# Side-chain recognition between a nanobody and a YdhG-like protein

The target was a YdhG-like domain-containing protein from Bacillota, and the binder was a nanobody of 120 residues.

Target sequence: MEGNKQVFRSIDEYILQFSPAVQEKLNGLRKLIKESAPDAEEKISWQMPTFVFHGNLVHFAAHKKHIGFYPGASGIDAFKDKLSQYKGSKGAVQFPLDEPLPDELIKEIVRFRVAENKTEAEKKLKKKK

Starting nanobody: DVQLVESGGGLVQPGGSLRLSCAASGDNPFIVSRGWYRQAPGKQRELVATIINEVLPLYADSVKGRFTISRDNAKNTVYLQMNSLRPEDTAVYYCNAAALGADLDASEYWGQGTLVTVSS

Co-folded model of the target and the binder:
């Protein structure tokens, strides 16, 4: 059901729905993720920008006053001290639109998730062989 | 776990209006979209309208200008205002919600469906 049909075909199409200021923030986040996960593929899942590397890596989306960043529970937990200044939940964190993105922190989180997904993929290959 | 209950379906003449309601209840950690799908007899279920992350309403081309999706946060309810109804709008309408889990797997939740019949 989730991926049966998406309204947007690309992250570019999604970003174009927002104001120029929001587009700049979304493109900034997208760039940070791409730099930190160069082998990840872009797609749209549940109408949200998604990066995939051996499974779902991260999602992000615009809200009214923040960007939602969804690195999953492990990503939030591993960086909980550095994320304590932001609103969030078990699998997500909010970055206010009126503040600069925490570039280095985002890169750290994405690299952590890349390593985590790679490890899980290697475990599956060993069981297969 | 999220439960969705639709209401507001019925029989209406062409050109008429109906408002569908979808009340949500239960555990709802992270809804990323809420919307409406419909399924006519012998057809595949298709998207009608959705609100993405509480801010971005999207519509199928077949309903643009006639249908409006909206929400009431206090009642945890999403509405579909359907105007200028046509016989081709006859279908069972399902409300839908998608929620991301903490592990980035999504769960979709569906209502039971409410029948809308547009006929003379």
């Amino acid at each position: 059901m989730e991926g049966n049909k998406q309204v947007f075909r690309s992250i570019d199409e999604y970003i174009l729905q927002f104001s120029p200021a929001v587009q700049e923030k979304l493109n900034g986040l997208r760039k940070l993720i791409k730099e930190s996960a160069p082998d990840a593929e872009e797609k749209i899942s549940w109408q949200m920008p998604t990066f995939v590397f051996h499974g779902n890596l991260v999602h992000f989306a615009a809200h009214k006053k923040h960007i939602g960043f969804y690195p999953g529970a492990s990503g939030i937990d591993a960086f909980k001290d550095k994320l304590s200044q932001y609103k969030g939940s078990k699998g997500a964190v909010q970055f206010p639109l009126d503040e600069p993105l925490p570039d280095e922190l985002i890169k750290e989180i994405v690299r952590f998730r890349v390593a985590e997904n790679k490890t899980e993929a290697e475990k599956k290959l060993k069981k297969k062989k | 776990d999220v439960q969705l209950v639709e209401s507001g379906g019925g029989l209406v003449q062409p050109g008429g209006s109906l408002r569908l309601s979808c009340a949500a209840s239960g555990d709802n950690p992270f809804i990323v979209s809420r919307g409406w799908y419909r399924q006519a007899p012998g057809k595949q279920r298709e998207l009608v309208a959705t609100i993405i992350n509480e801010v971005l309403p999207l519509y199928a081309d077949s309903v643009k200008g006639r249908f409006t999706i909206s929400r009431d946060n206090a009642k945890n309810t999403v509405y579909l205002q359907m105007n200028s109804l046509r016989p081709e709008d006859t279908a069972v309408y399902y409300c839908n919600a998608a929620a991301l889990g903490a592990d980035l797997d999504a769960s979709e939740y569906w209502g039971q469906g409410t029948l809308v019949t547009v006929s003379s």

Numbering runs sequentially along each chain and follows no antibody scheme. All structures and binding effects described here were predicted by computation, and none was measured.

The site spanned strands, loops and helices of the target. Its strand residues Met48, His59 and Tyr70 met Leu100 of the binder's CDR3, while Phe30 and Val32 of CDR1 also lay against Tyr70. Further along CDR3, Leu104 reached the target's Asn56 and Pro71, and Ala106 touched its Trp46. CDR2 covered the target's His63 loop and a patch formed by Phe8, Gln17 and Phe18.

Each variant was made from the best design so far, called the template, and compared with it. The starting nanobody was the first template.

## p.Asn53Tyr

With p.Asn53Tyr in CDR2, the variant ranked far worse. The binder's Asn53 had rested against target His63 and formed a hydrogen bond with it, whereas the tyrosine variant could not be placed reliably on the target. Tyrosine can also form hydrogen bonds, so its much greater bulk was the likelier difficulty.

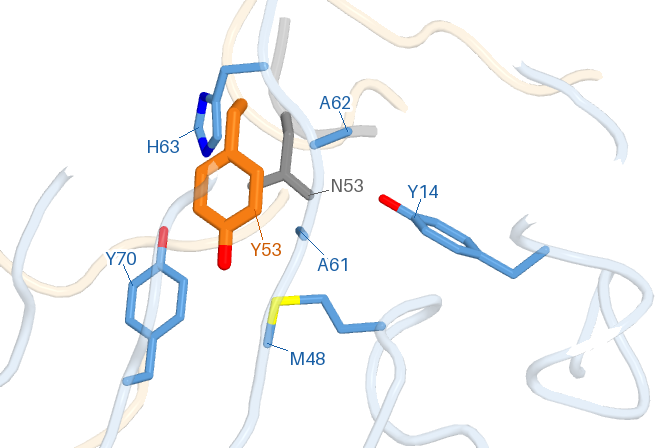
The site of p.Asn53Tyr, with the old side chain in gray, the new one in orange and target residues, including Ala62 and His63, in blue. Only one of the repeated predictions is pictured each time, with dashes for its possible hydrogen bonds; only those that persist from model to model count as bonds in the text.

## p.Leu100Gln

The CDR3 replacement p.Leu100Gln came out far behind in the prediction. Leucine had lain across the target's Met48, His59 and Tyr70, and no dependable complex emerged with glutamine. The side chains are of similar size, which suggested that a polar amide was a poor substitute for hydrocarbon against this thioether and these rings.

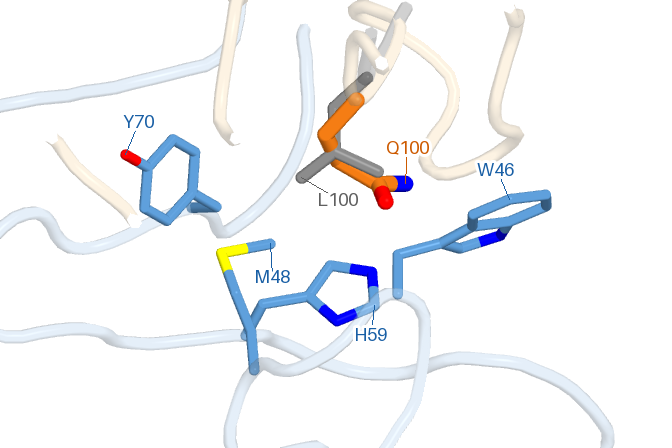
The replacement p.Leu100Gln among target residues Trp46, Met48, His59 and Tyr70.

## p.Leu56Asn

In CDR2, p.Leu56Asn ranked far worse than the template. Leu56 had nestled against target Phe8, Gln17 and Phe18, but with asparagine the binding arrangement became uncertain. Burying an amide against phenyl rings would cost it hydrogen bonds to water and return little, a plausible source of the loss.

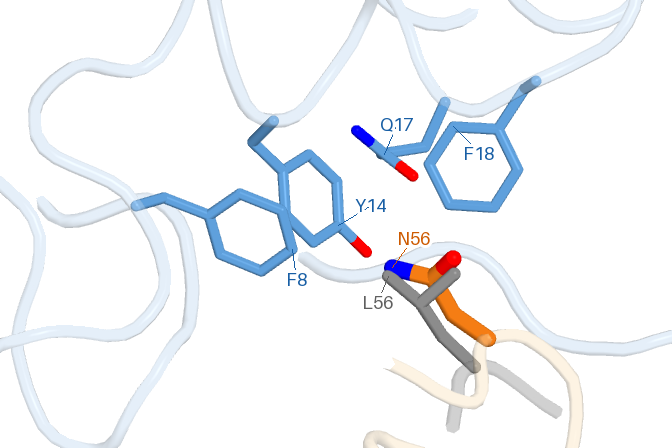
A view of p.Leu56Asn with the target's Phe8, Tyr14, Gln17 and Phe18.

## p.Leu104Lys

The variant carrying p.Leu104Lys in CDR3 fell far behind in the prediction. Leu104 had contacted target Asn56, His59, Tyr70, Pro71 and Gly72, with a hydrogen bond from its backbone to Asn56. The lysine variant gave no trustworthy structure of the complex. A charged amine was probably costly to bury in so enclosed a position.

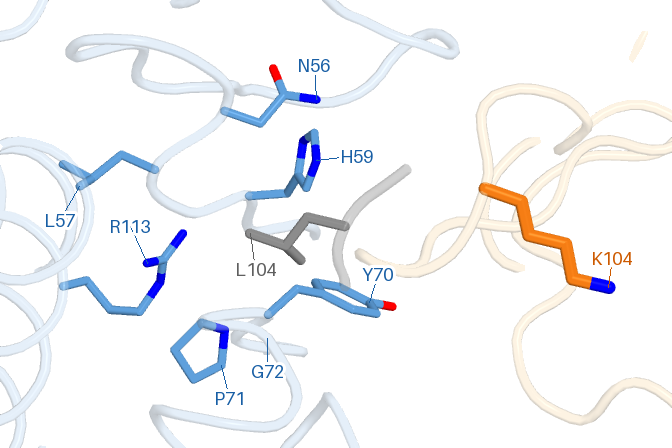
The p.Leu104Lys variant laid onto the template's pose, near target Asn56, His59, Tyr70, Pro71 and Arg113.

## p.Leu104Tyr

At the same position, p.Leu104Tyr ranked worse. Tyrosine kept contact with target Pro71 and Gly72, leaned on Arg113, and formed hydrogen bonds to Ser74 and Arg113. However, it gave up leucine's contacts with target Asn56, His59 and Tyr70, along with the backbone hydrogen bond. The new polar interactions apparently did not repay the loss of that fit, even though binder Glu108 also gained contact with target Trp46.

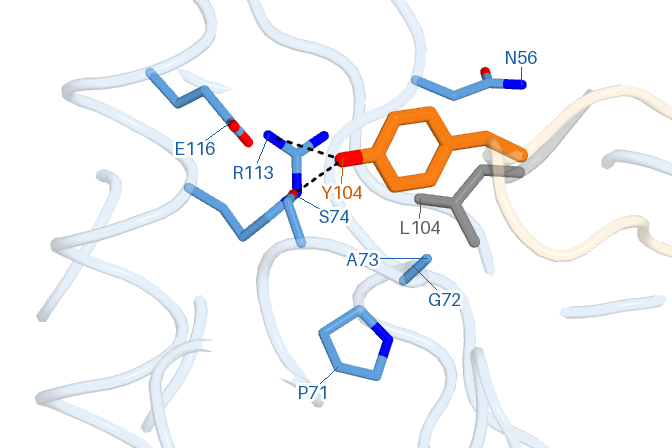
The replacement p.Leu104Tyr beside target Asn56, Pro71, Gly72, Ser74 and Arg113.

## p.Asn53Thr

The CDR2 replacement p.Asn53Thr came out ahead in the prediction, and this variant became the template. Threonine still rested on target His63, but its hydrogen bond went to the backbone of Ala62. A short, branched side chain paired with a main-chain group has little freedom to lose, which may have favored the exchange. Elsewhere, binder Glu108 traded its packing against target Met1 for Trp46.

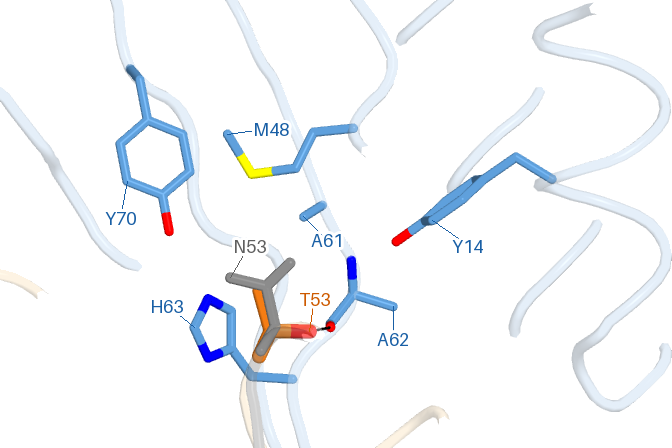
A view of p.Asn53Thr with target Met48, Ala61, Ala62 and His63.

## p.Thr53Glu

Made on the new template, p.Thr53Glu ranked far worse. Threonine had bonded to the backbone of target Ala62 and touched His63, while glutamate left the complex without a reliable model. Its longer, charged side chain may not have fitted so near the target's main chain, and a carboxylate cannot donate a hydrogen bond as threonine and asparagine can.

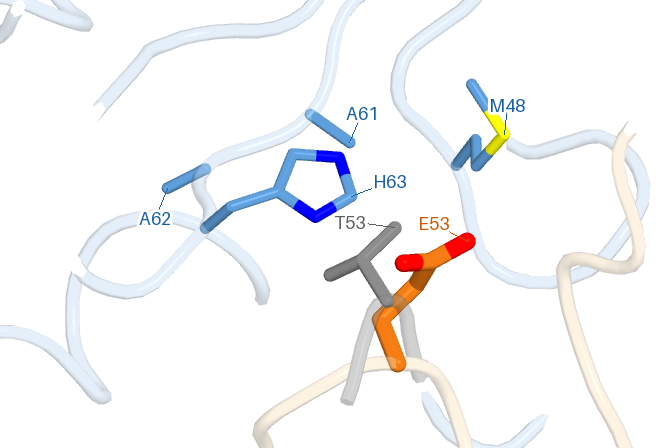
Target Met48, Ala61, Ala62 and His63 around the binder's p.Thr53Glu.

## p.Thr53Arg

The variant with p.Thr53Arg came out far behind in the prediction. No credible arrangement replaced threonine's contacts with target Ala62 and His63. Since an aromatic, an acidic and a basic residue had all fared badly here, limited room explained the pattern more simply than charge did.

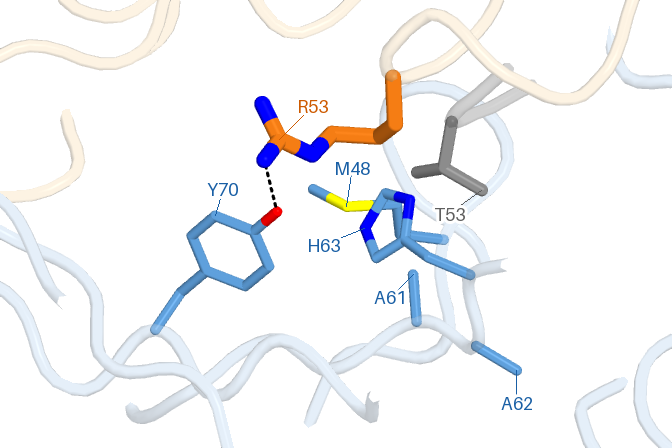
The replacement p.Thr53Arg with target Met48, Ala62, His63 and Tyr70.

## p.Leu100Val

In CDR3, p.Leu100Val ranked about level with the template, which kept its leucine. In this template Leu100 touched target His59 and Tyr70, and the shorter valine reached only His59. Taken with the glutamine result, this suggested that nonpolar character mattered more at position 100 than reach.

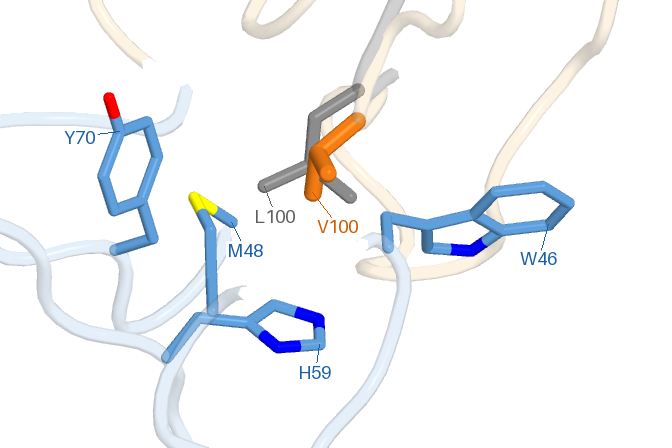
A view of p.Leu100Val beside target Trp46, Met48, His59 and Tyr70.

## p.Ala106Phe

With p.Ala106Phe in CDR3, the variant came out far ahead in the prediction and became the template, now carrying both Thr53 and Phe106. Alanine had touched only target Trp46. Phenylalanine kept that contact and extended to Ser45 and His59. The ring probably filled space that a methyl group had left open, burying more surface against the target's indole and imidazole rings.

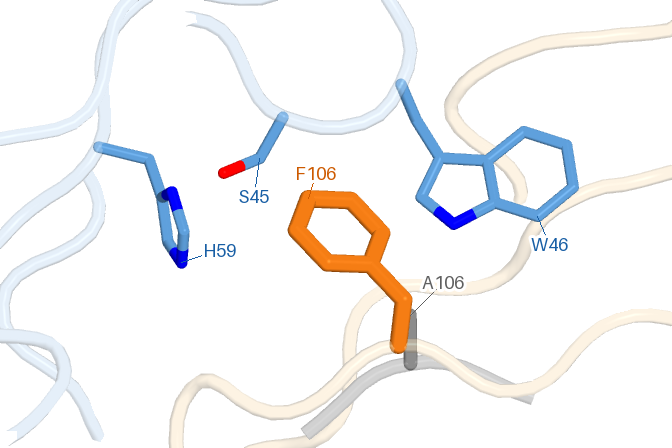
The replacement p.Ala106Phe with target Ser45, Trp46 and His59.

## p.Ser33Ile

The CDR1 replacement p.Ser33Ile ranked far worse. Serine had only grazed target Trp46, and isoleucine made no lasting contact with the target, while binder Glu54 gained packing against target Lys64 and a hydrogen bond to its backbone. These contacts did not explain so large a loss.

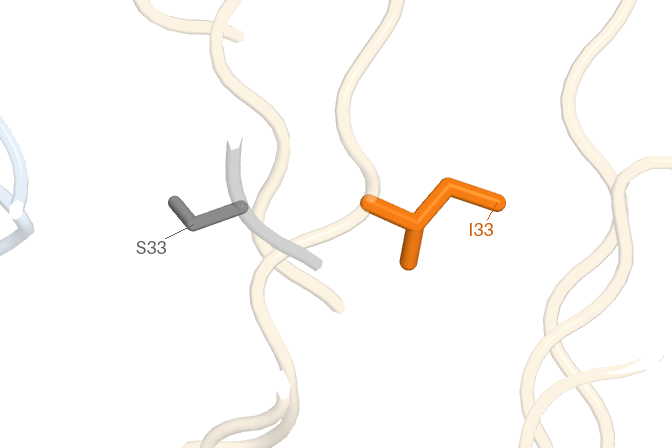
The site of p.Ser33Ile, with the old binder laid onto the new pose and no target residue near enough to draw.

## p.Pro29Asp

Also in CDR1, p.Pro29Asp left the ranking essentially unchanged and was not carried forward. Neither proline nor aspartate engaged the target consistently, which may be why so marked a change in charge and backbone freedom was tolerated.

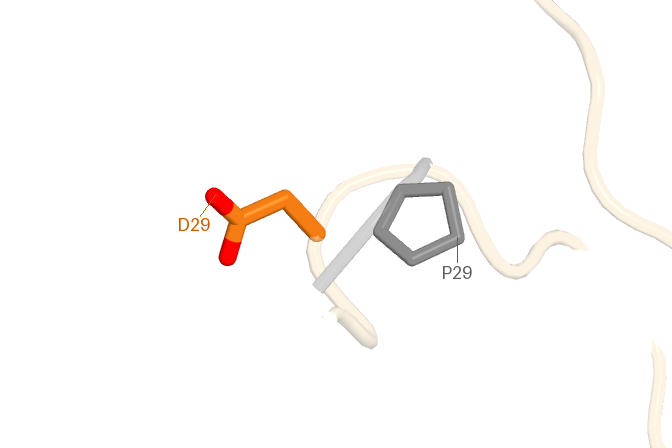
The replacement p.Pro29Asp, with no target residue within drawing distance.

## p.Leu104Phe

The CDR3 variant p.Leu104Phe finished far behind in the prediction. In the template, Leu104 contacted target Asn56, Leu57, His59, Tyr70, Pro71 and Gly72, and its backbone formed hydrogen bonds to Asn56 and His59. Phenylalanine kept most of these neighbors and added target Arg113, but lost Tyr70 and the backbone bonds. As with tyrosine, a rigid ring seemed to keep the binder's main chain from seating properly, and phenylalanine had no hydroxyl with which to compensate.

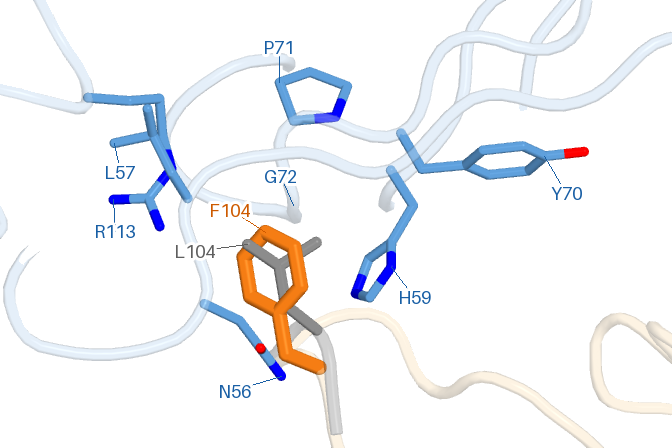
A view of p.Leu104Phe among target Asn56, Leu57, His59, Tyr70, Pro71 and Arg113.

## p.Leu56Ile

In CDR2, p.Leu56Ile ranked worse. The template's Leu56 lay against target Phe8, Tyr14, Gln17 and Phe18. Isoleucine retained the aromatic partners but lost Gln17, while binder Leu58 picked up target Gln6. Because the two isomers are similarly hydrophobic, the result pointed to a preference for leucine's shape, which branches further from the backbone.

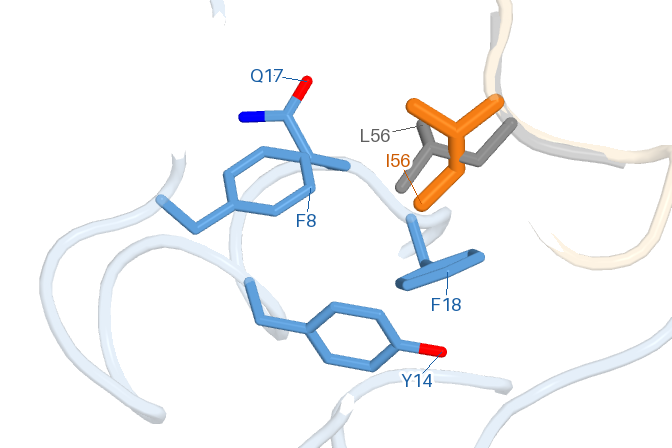
Target Phe8, Tyr14, Gln17 and Phe18 around the binder's p.Leu56Ile.

## p.Ala98Gly

The CDR3 replacement p.Ala98Gly came out behind in the prediction. Alanine had sat against target Trp46, which glycine scarcely reached. Losing the methyl group probably removed useful packing and may have loosened the loop. A new hydrogen bond from binder Glu54 to the backbone of target Lys64 did not make up the difference.

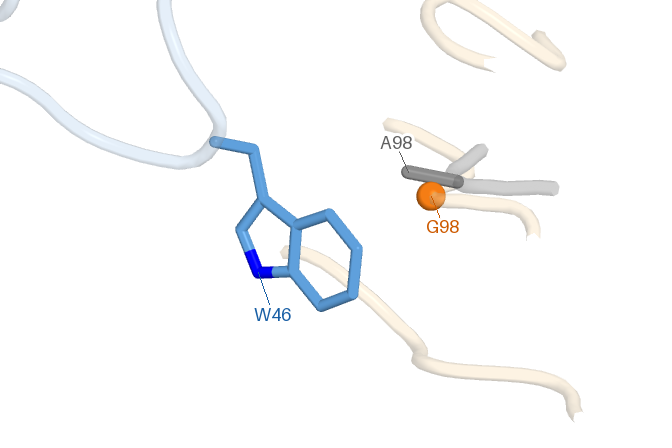
The replacement p.Ala98Gly next to target Trp46.

## p.Tyr59Gln

With p.Tyr59Gln in CDR2, the variant ranked about the same, and the template was retained. Neither side chain held a persistent contact with the target, consistent with a position that contributed little to recognition.

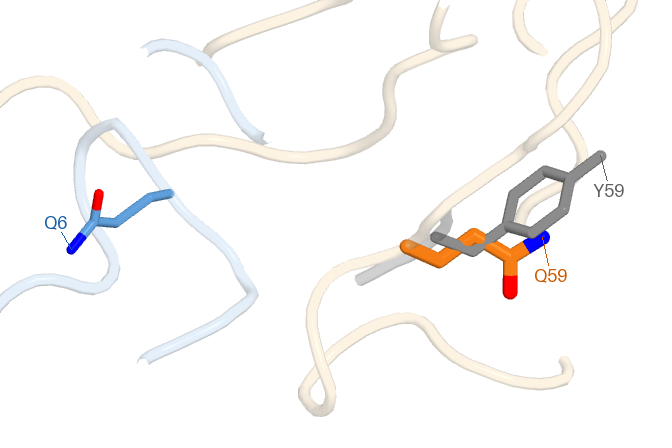
A view of p.Tyr59Gln with target Gln6.

## p.Leu56Pro

The variant bearing p.Leu56Pro in CDR2 ranked far worse. Proline maintained none of leucine's contacts with target Phe8, Tyr14, Gln17 and Phe18, and the disturbance spread. Binder Thr53 lost its hydrogen bond to target Ala62, and binder Val55 left target His63 and Lys64 for Phe8. The binder's Phe30 and Glu54 gained contacts with target Met48 and Lys64, respectively. Proline's constrained backbone probably reshaped CDR2 as well as vacating the aromatic patch.

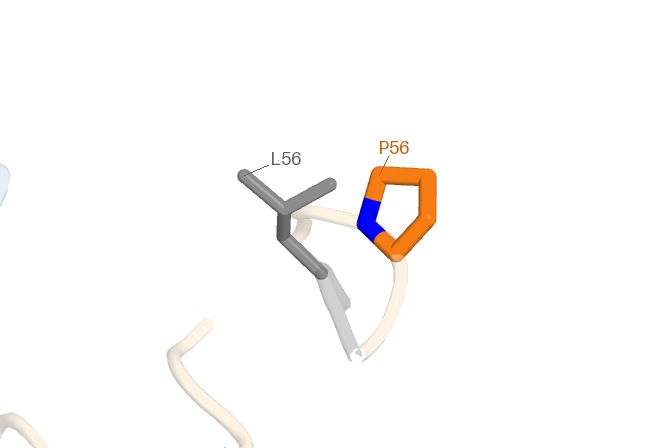
The site of p.Leu56Pro, with the old binder superimposed on the new pose and no target residue close enough to show.

## p.Leu104Gly

In CDR3, p.Leu104Gly came out far behind in the prediction. Leucine's close packing and its backbone bonds to target Asn56 and His59 disappeared, and glycine merely brushed Gly72, Ala73, Lys90 and Gly91. The binder shifted on the target: its Leu100 moved from target His59 and Tyr70 to Gly91 and Ala92, its Leu56 lost target Tyr14, and its Phe30 gained target Ser89. Leu104 thus appeared to act as an anchor that held other contacts in register.

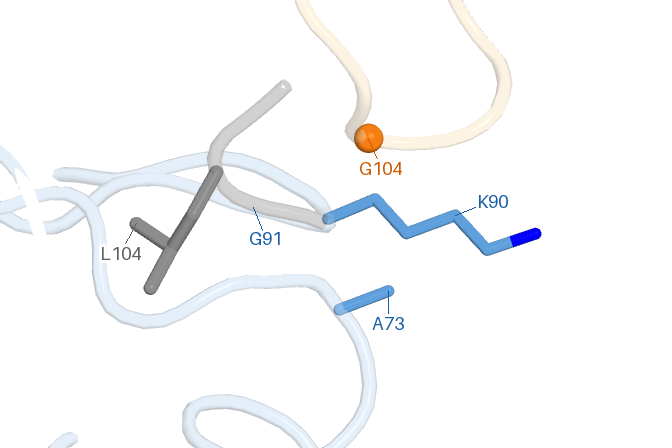
The replacement p.Leu104Gly near target Ala73, Lys90 and Gly91, with the old binder laid onto the new pose.

## The final design: p.Asn53Thr/p.Ala106Phe

The best design overall carried p.Asn53Thr/p.Ala106Phe. It ranked far better than the starting nanobody, and its interface was predicted with confidence.

Final nanobody: DVQLVESGGGLVQPGGSLRLSCAASGDNPFIVSRGWYRQAPGKQRELVATIITEVLPLYADSVKGRFTISRDNAKNTVYLQMNSLRPEDTAVYYCNAAALGADLDFSEYWGQGTLVTVSS

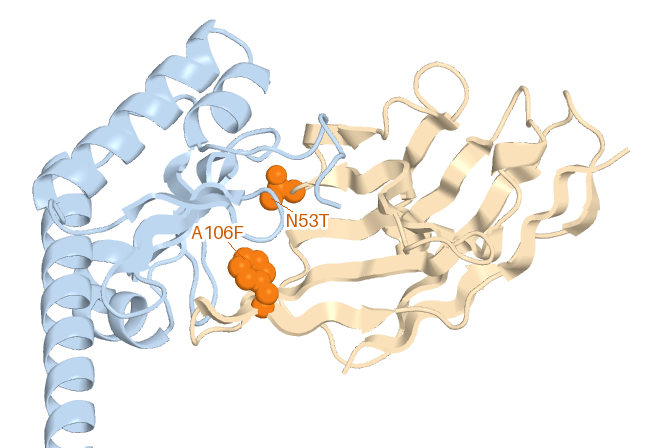
The whole final complex, with the target in pale blue, the binder in pale orange and the side chains of p.Asn53Thr/p.Ala106Phe as orange spheres.

## What the target asked of a binder

The predictions favored a nonpolar CDR3 surface against the target's Trp46, His59 and Tyr70. At binder position 104 they preferred leucine, which combined close packing with backbone hydrogen bonds, over aromatic rings, lysine or glycine. An aromatic ring was instead favored at position 106, where phenylalanine spanned target Ser45, Trp46 and His59. Position 100 accepted leucine or valine but not glutamine, and position 98 did better with alanine's methyl group than without it.

In CDR2, the predictions favored leucine at position 56 against the target's Phe8, Tyr14 and Phe18. Even isoleucine ranked worse there, and asparagine and proline far worse. Position 53 called for a small, neutral hydrogen-bonding residue, with threonine the best of those tried, and large or charged side chains were to be avoided. Binder positions 29 and 59 tolerated the replacements tried without gain, but isoleucine was strongly disfavored at position 33, so scant contact with the target did not by itself make a position safe to change.